# Reading a nanobody interface with an HPt domain, change by change

The target is an HPt domain-containing protein from unclassified Acidobacteriota: MAKNFIDLEELLERTENDRELMRDLLTIFKEEFPQRHQALREAVKSVNATQVVMEAHALKGMLSNLAAVEAATAVGELERLGRKNETSKFLESLSRFEAIAKELSRQVEACMAEVSG

The starting binder is a nanobody: EVQLVESGGGLVQPGGSLTLSCAASGFTFSLYRMAWYRQAPGKKRELVAFIGIRGKTNYMDSVKGRFTISRDNAKNSVYLQMNSLRAEDTAVYYCAAKGFFEVEDSWGQGTLVTVSS

Backbone model:
């Protein structure tokens, strides 16, 4: 099976099968994630370590609000690199996060379809 | 960095009104349930009012009809309108941001409300 970055069955169990809540959380994520992701990308390209810390931290929180632990850990690495001013590693770390985020986004769409239907 | 800053506390006469504000930063505000708690000297901290991500509200019985919680996601702010204040409402009021799943609660430093003649 493809690696599971979000597990709808687990999330529903943890929320007493509140499908409406799950739909709302996934919808908010889908609406907010692109802007935060773009801001992180711009911070990395401008080699702005302070901004990388801020944007990566916000994304980590957003991903943790979906229990997307592996994605949160991946962007947390960018936060760590920013705090240590290891800016030469930003692009490689961003690339790893973006690969996970792409697959996560696809899985979020599948979860939204399932919880609606 | 997650920050919650309360304001609007002060001294007010019984029957008076106050509006508490809580400004939030460092996280995606729309993904968080928000709440006001209060703690009087020598007493346990208690939930006063709660507002969900969809805007659904809940209140402790003793404040129903007198207090109104609201949120403004565009301003990353939550408010507590307190009317018909009584001496027993005297407490330090805390703003709390309550995430989901892997996210721990975040708290402000508190704002003192004193209801006295």
């Amino acid at each position: 099976m493809a690696k599971n970055f979000i597990d709808l069955e687990e999330l529903l169990e943890r929320t007493e099968n509140d499908r409406e809540l799950m739909r709302d959380l996934l919808t908010i994520f889908k609406e907010e994630f692109p802007q935060r992701h773009q801001a992180l990308r711009e911070a990395v390209k401008s080699v702005n370590a302070t901004q990388v810390v801020m944007e990566a931290h916000a994304l980590k929180g957003m991903l943790s609000n979906l229990a997307a632990v592996e994605a949160a850990t991946a962007v947390g690495e960018l936060e760590r690199l920013g705090r240590k001013n290891e800016t030469s590693k930003f692009l490689e770390s961003l690339s790893r996060f973006e690969a996970i985020a792409k697959e996560l986004s696809r899985q979020v769409e599948a979860c939204m379809a399932e919880v609606s239907g | 960095e997650v920050q919650l800053v309360e304001s609007g506390g002060g001294l007010v006469q019984p029957g008076g009104s106050l509006t508490l504000s809580c400004a939030a930063s460092g996280f995606t505000f729309s993904l968080y349930r928000m709440a006001w708690y209060r703690q009087a000297p020598g007493k346990k901290r208690e939930l006063v009012a709660f507002i969900g991500i969809r805007g659904k509200t809940n209140y402790m019985d003793s404040v129903k009809g007198r207090f109104t919680i609201s949120r403004d996601n565009a301003k990353n702010s939550v408010y507590l309108q307190m009317n018909s204040l009584r001496a027993e409402d005297t407490a330090v009021y805390y703003c709390a941001a309550k995430g989901f799943f892997e996210v721990e609660d975040s708290w402000g430093q508190g704002t003192l409300v004193t209801v006295s003649s």

The site is largely helical. Target Leu21, Leu25, Ile28, Met62 and Leu66 offer nonpolar surface, alongside polar Ser64 and Asn65, basic Arg14 and acidic Glu20, Asp24 and Glu32. All three of the nanobody's binding loops, CDR1, CDR2 and CDR3, reach it.

Every structure and binding outcome here is a prediction from a modeled interface, not a measurement. Residues are numbered sequentially along each chain, without an antibody scheme. Each variant is compared with its parent, the best design so far.

## 1. Phe100Ile

In CDR3, Phe100 rests against target Leu21 and Leu25, and its backbone hydrogen-bonds to Asn65. Would Phe100Ile be preferred over the parent?

No, the parent is predicted to bind far better. The variant has no reliable pose, which suggests that nonpolar character alone is not enough here.

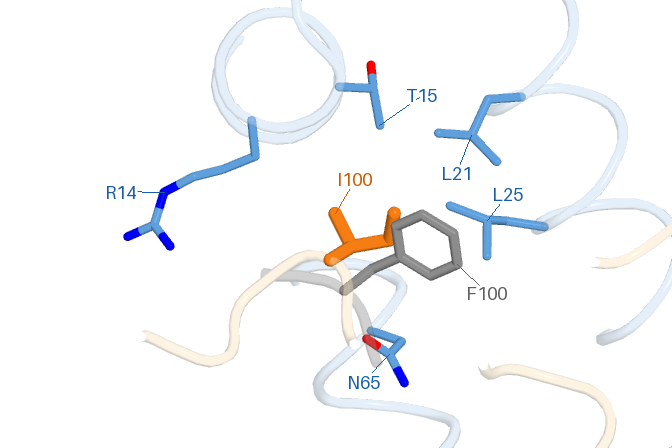
Phe100Ile, with the old side chain gray, the new one orange and target Arg14, Thr15, Leu21, Leu25 and Asn65 blue. The close-ups each come from a single predicted structure, whose polar contacts are dashed; the text goes by what most predictions agree on, which may be fewer bonds.

## 2. Thr28Ser

Thr28 in CDR1 touches target Glu32 and Met62. Would Thr28Ser be a gain or a loss for binding?

A predicted gain, and the change is carried forward. Ser28 stays against Met62 and hydrogen-bonds to the backbone of target Ala58. Shedding a methyl group may let the hydroxyl settle more favorably.

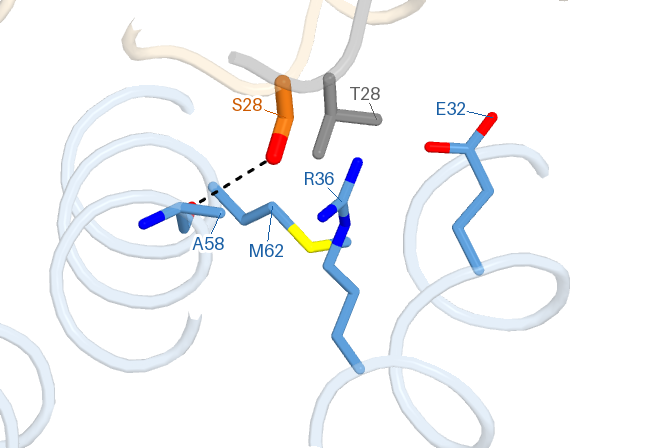
Thr28Ser beside target Glu32, Arg36, Ala58 and Met62.

## 3. Gly99Ser

Gly99 in CDR3 only grazes target Asn65. What would Gly99Ser do to engagement?

Much weaker engagement is predicted. No dependable pose emerges to explain it, but the loop may need glycine's small size or unusual backbone freedom.

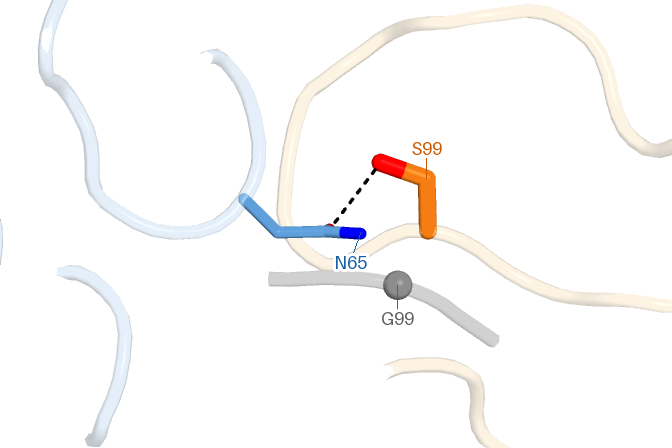
Gly99Ser with target Asn65.

## 4. Ile53Asn

Ile53 in CDR2 lies against target Asp24, Leu25 and Ile28. Would the Ile53Asn variant be favored?

No, the parent is expected to bind far better, and the variant cannot be placed with confidence. Burying an amide against leucine and isoleucine probably costs hydrogen bonds to water without replacing them.

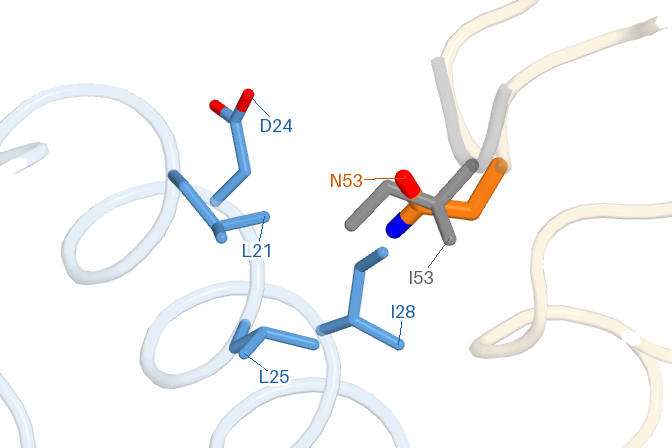
Ile53Asn laid onto the parent's pose, with target Leu21, Asp24, Leu25 and Ile28.

## 5. Gly99Leu

Gly99Leu puts a nonpolar side chain where CDR3 brushes target Asn65. Is that a gain or a loss?

A large predicted loss, with no trustworthy pose. Since serine and leucine both fare badly, the likely trouble is having a side chain here at all.

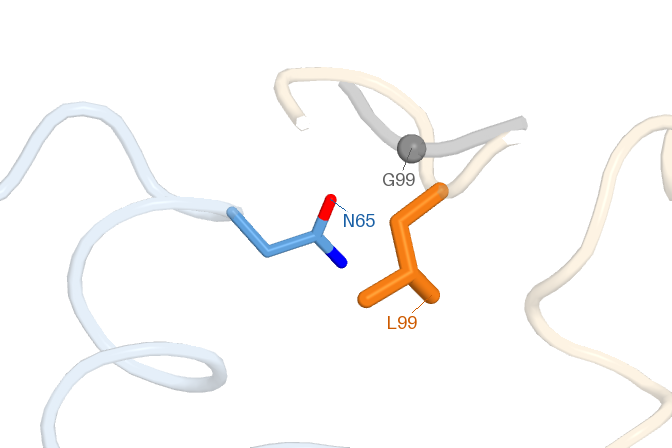
Gly99Leu with target Asn65.

## 6. Leu31Met

Leu31 in CDR1 contacts target Ile28, Met62 and Asn65. What follows from Leu31Met?

Stronger engagement is predicted, and this variant becomes the parent. Met31 keeps those partners and reaches target Leu66, while binder Ser28 gains a hydrogen bond to target Glu32. A longer, unbranched chain probably follows this nonpolar surface more closely.

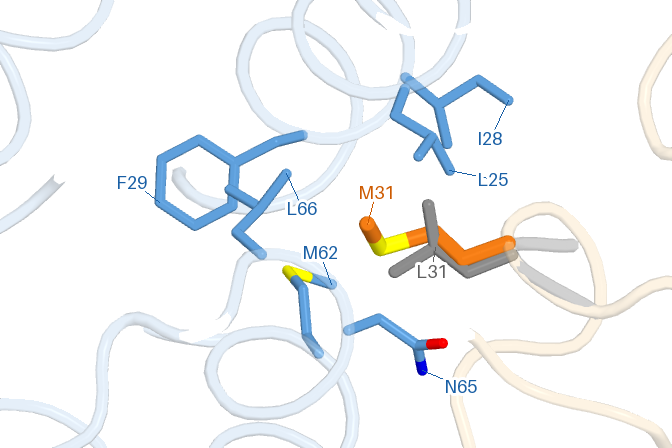
Leu31Met among target Leu25, Ile28, Phe29, Met62, Asn65 and Leu66.

## 7. Gly26Ser

Gly26 in CDR1 makes glancing contact with target His57. Would Gly26Ser be preferred?

No, modeled binding is far better for the parent. Ser26 finds no lasting contact. Over in CDR3, Phe100 gains target Thr15, Phe101 trades target Thr15 and Met22 for Glu10, and Glu102 loses its salt bridge to target Arg14. That shift may account for the loss, though the contacts do not show how it arises.

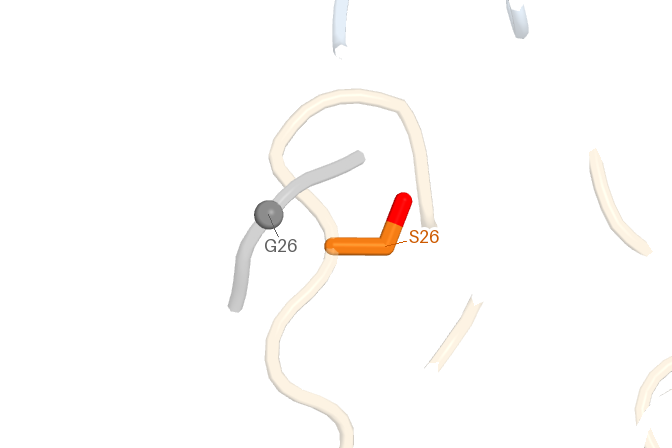
Gly26Ser, with no target residue near enough to draw.

## 8. Ser30Arg

Ser30 in CDR1 hydrogen-bonds to target Glu32. Would Ser30Arg help or hurt binding?

It is predicted to help, and the change is kept. Arg30 lies along target Ile28 and forms salt bridges with Glu31 and Glu32. Binder Met31 adds target Leu25, while binder Arg54 gains a salt bridge to target Asp18 and contact with Glu20. Arginine plausibly suits this spot because its stem covers nonpolar surface while its tip meets the acids.

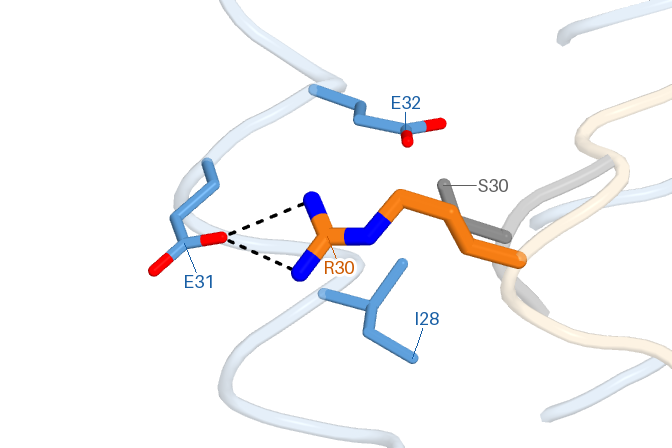
Ser30Arg beside target Ile28, Glu31 and Glu32.

## 9. Gly26Tyr

Binder Gly26 now skims target His57 and Ala58. How would Gly26Tyr affect engagement?

About the same engagement is predicted, so the parent stays. Tyr26 leans on target Met54 and His57, but binder Met31 loses target Leu66 and binder Tyr32 loses its packing against target Asn65. These effects may cancel. Why tyrosine is tolerated where serine is not remains unclear.

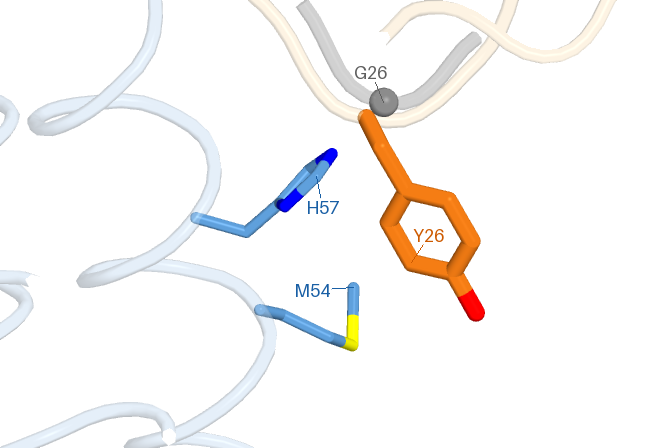
Gly26Tyr with target Met54 and His57.

## 10. Gly99Ser

With Met31 and Arg30 in the parent, its Gly99 still only grazes target Asn65. Would Gly99Ser be preferred in this setting?

No, the parent is again predicted to bind far better. Ser99 hydrogen-bonds to Asn65 and binder Phe100 gains target Thr15, but binder Phe101 loses target Thr15 and Met22, and binder Arg54 loses target Glu20. The new bond apparently cannot pay for disturbed packing.

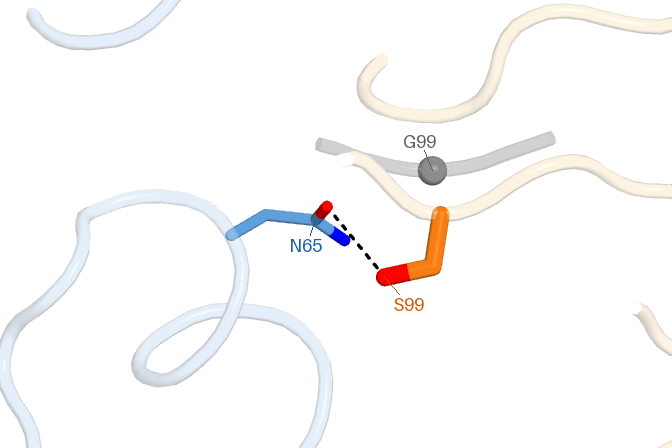
Gly99Ser next to target Asn65.

## 11. Phe101Gly

Phe101 in CDR3 nestles among target Leu11, Arg14, Thr15, Met22, Asn65, Leu66 and Ala67. Would Phe101Gly be a gain or a loss?

A predicted loss. Gly101 merely brushes Arg14. Packing also disappears between binder Met31 and target Leu25 and Leu66, and between binder Tyr32 and Asn65. The ring probably both fills a pocket and steadies neighboring contacts.

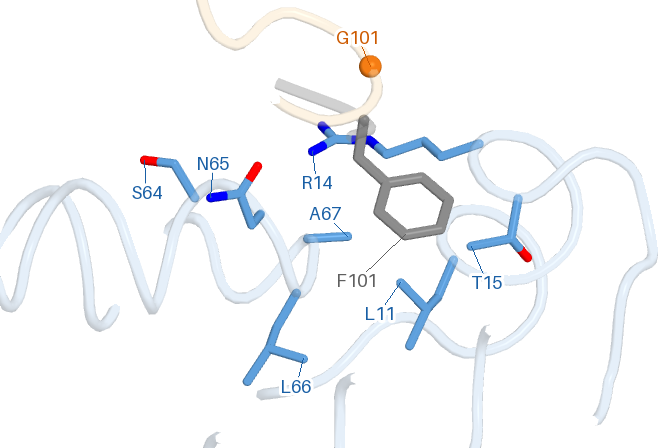
Phe101Gly with target Leu11, Arg14, Thr15 and Ser64 through Ala67.

## 12. Phe101Pro

Phe101Pro replaces the binder's aromatic ring between target Leu11 and Leu66 with a small ring tied to the backbone. What happens to engagement?

It is predicted to be much weaker. Pro101 hardly reaches target Arg14. Although binder Phe100 picks up packing against target Arg14 and Asn65, binder Glu102 loses its backbone hydrogen bond to target Ser64. Proline likely distorts the loop as well as vacating the pocket.

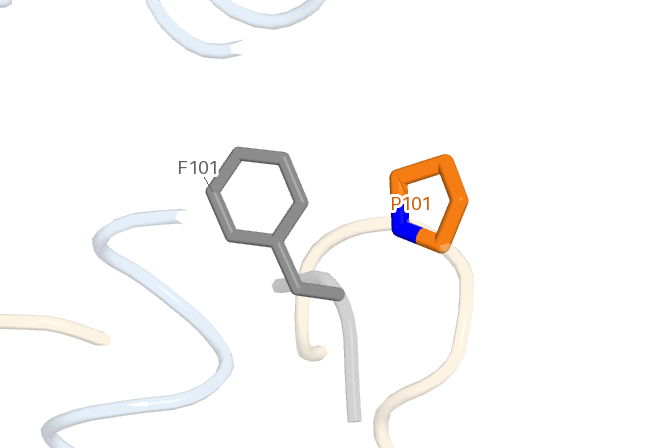
Phe101Pro, with the parent laid onto the new pose and no target residue near enough to draw.

## 13. Phe101Tyr

Phe101Tyr adds a hydroxyl to the binder ring that contacts target Leu11, Met22 and Leu66. Would this variant be favored?

No, the parent is expected to bind better. Tyr101 packs against only target Arg14, and binder Glu102 loses its salt bridge to Arg14 and its backbone bond to target Ser64. The pocket may have neither room nor a partner for the hydroxyl.

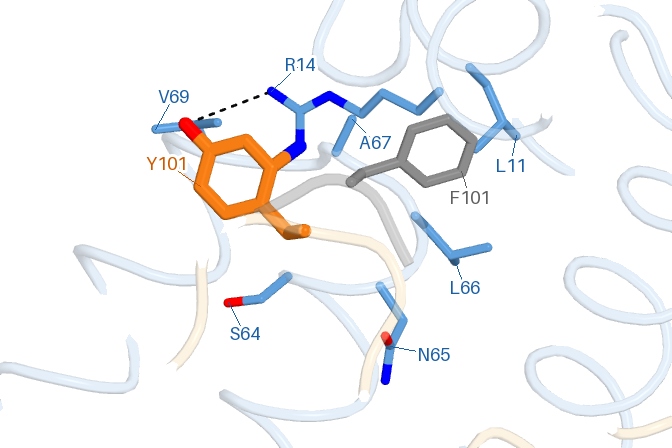
Phe101Tyr with target Leu11, Arg14, Ser64 through Ala67 and Val69.

## 14. Met31Arg

Binder Met31 touches target Leu25, Ile28, Met62, Asn65 and Leu66. Is Met31Arg a gain or a loss?

A large predicted loss, with no reliable pose. Unlike neighboring Arg30, this arginine would face mostly nonpolar surface, where burying a charge is probably costly.

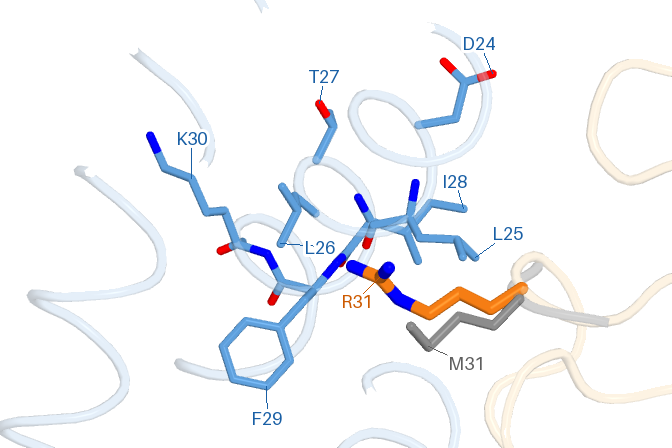
Met31Arg laid onto the parent's pose, with target Asp24 through Lys30.

## 15. Phe101Ile

Phe101Ile puts a branched, nonpolar side chain where the binder's ring meets target Leu11, Met22 and Leu66. What is the consequence?

Much weaker predicted engagement. Ile101 touches target Arg14, Ser64 and Asn65, with a backbone hydrogen bond to Arg14, but misses the nonpolar lining. Binder Glu102 also loses its salt bridge. Branching close to the backbone may be a poor shape for entering this pocket.

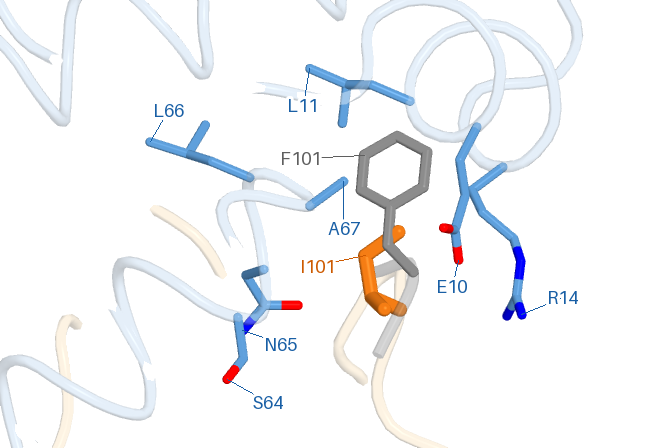
Phe101Ile with target Glu10, Leu11, Arg14 and Ser64 through Ala67.

## 16. Phe100Gln

Binder Phe100 still covers target Leu21 and Leu25, its backbone bonded to Asn65. Would Phe100Gln be preferred?

No, computed binding is better for the parent. Gln100 keeps the backbone bond and touches Leu25 and Asn65, but loses Leu21. Binder Phe101 and Glu102 lose target Met22 and Ser64, respectively. Glutamine costs less than isoleucine does in its earlier parent, hinting that reach and shape matter here.

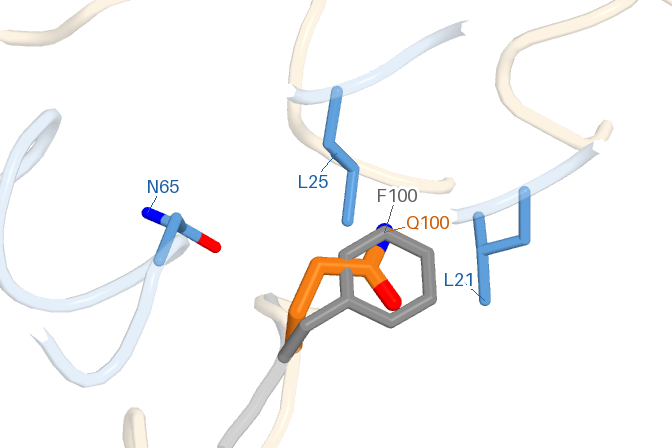
Phe100Gln beside target Leu21, Leu25 and Asn65.

## 17. Phe101Met

Phe101Met offers a flexible, nonpolar chain in place of the binder ring that touches target Leu11, Thr15, Met22 and Leu66. Is it a gain or a loss?

A predicted loss. Met101 misses those residues and lies against target Glu10, Arg14, Ser64, Asn65 and Ala67, while binder Glu102 loses its backbone bond to Ser64. The pocket seems to prefer a flat, wholly nonpolar ring.

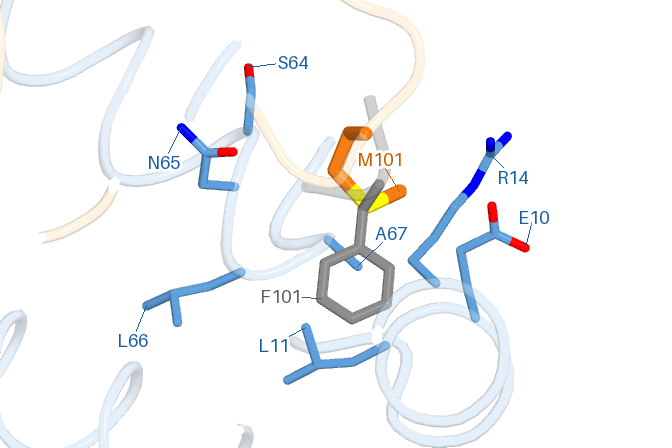
Phe101Met with target Glu10, Leu11, Arg14 and Ser64 through Ala67.

## What this target wants

The best design carries Thr28Ser, Ser30Arg and Leu31Met, all in CDR1. Its interface is modeled with confidence, and it is predicted to bind far better than the start.

Its sequence is: EVQLVESGGGLVQPGGSLTLSCAASGFSFRMYRMAWYRQAPGKKRELVAFIGIRGKTNYMDSVKGRFTISRDNAKNSVYLQMNSLRAEDTAVYYCAAKGFFEVEDSWGQGTLVTVSS

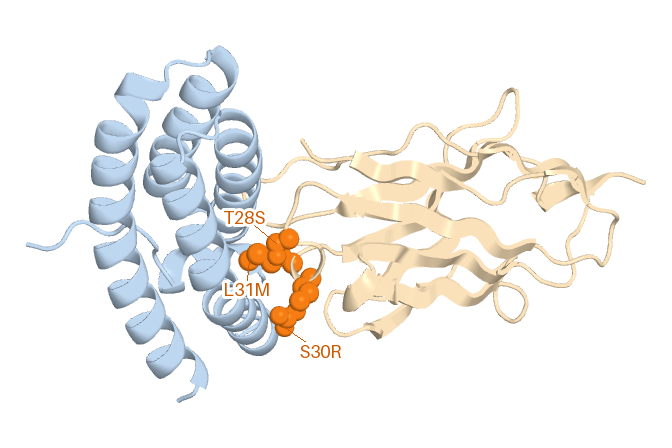
The final complex, with the target pale blue, the binder pale orange and the side chains from Thr28Ser, Ser30Arg and Leu31Met as orange spheres.

In CDR1, the predictions favor a small hydroxyl side chain at 28 near target Glu32, arginine at 30 facing target Glu31 and Glu32, and flexible, nonpolar methionine at 31. In CDR2, they favor nonpolar Ile53 against target Leu25. In CDR3, they favor glycine at 99, phenylalanine at 100 over target Leu21 and Leu25, and phenylalanine at 101 in the pocket lined by target Leu11, Met22 and Leu66. Binder Arg54 and Glu102 supply modeled salt bridges, though no variant tests them directly.

The predictions disfavor polar or charged groups on the nonpolar patch, side chains at binder position 99, serine at 26, and every tested substitute for either phenylalanine. They favor new contacts that leave the existing CDR3 packing intact.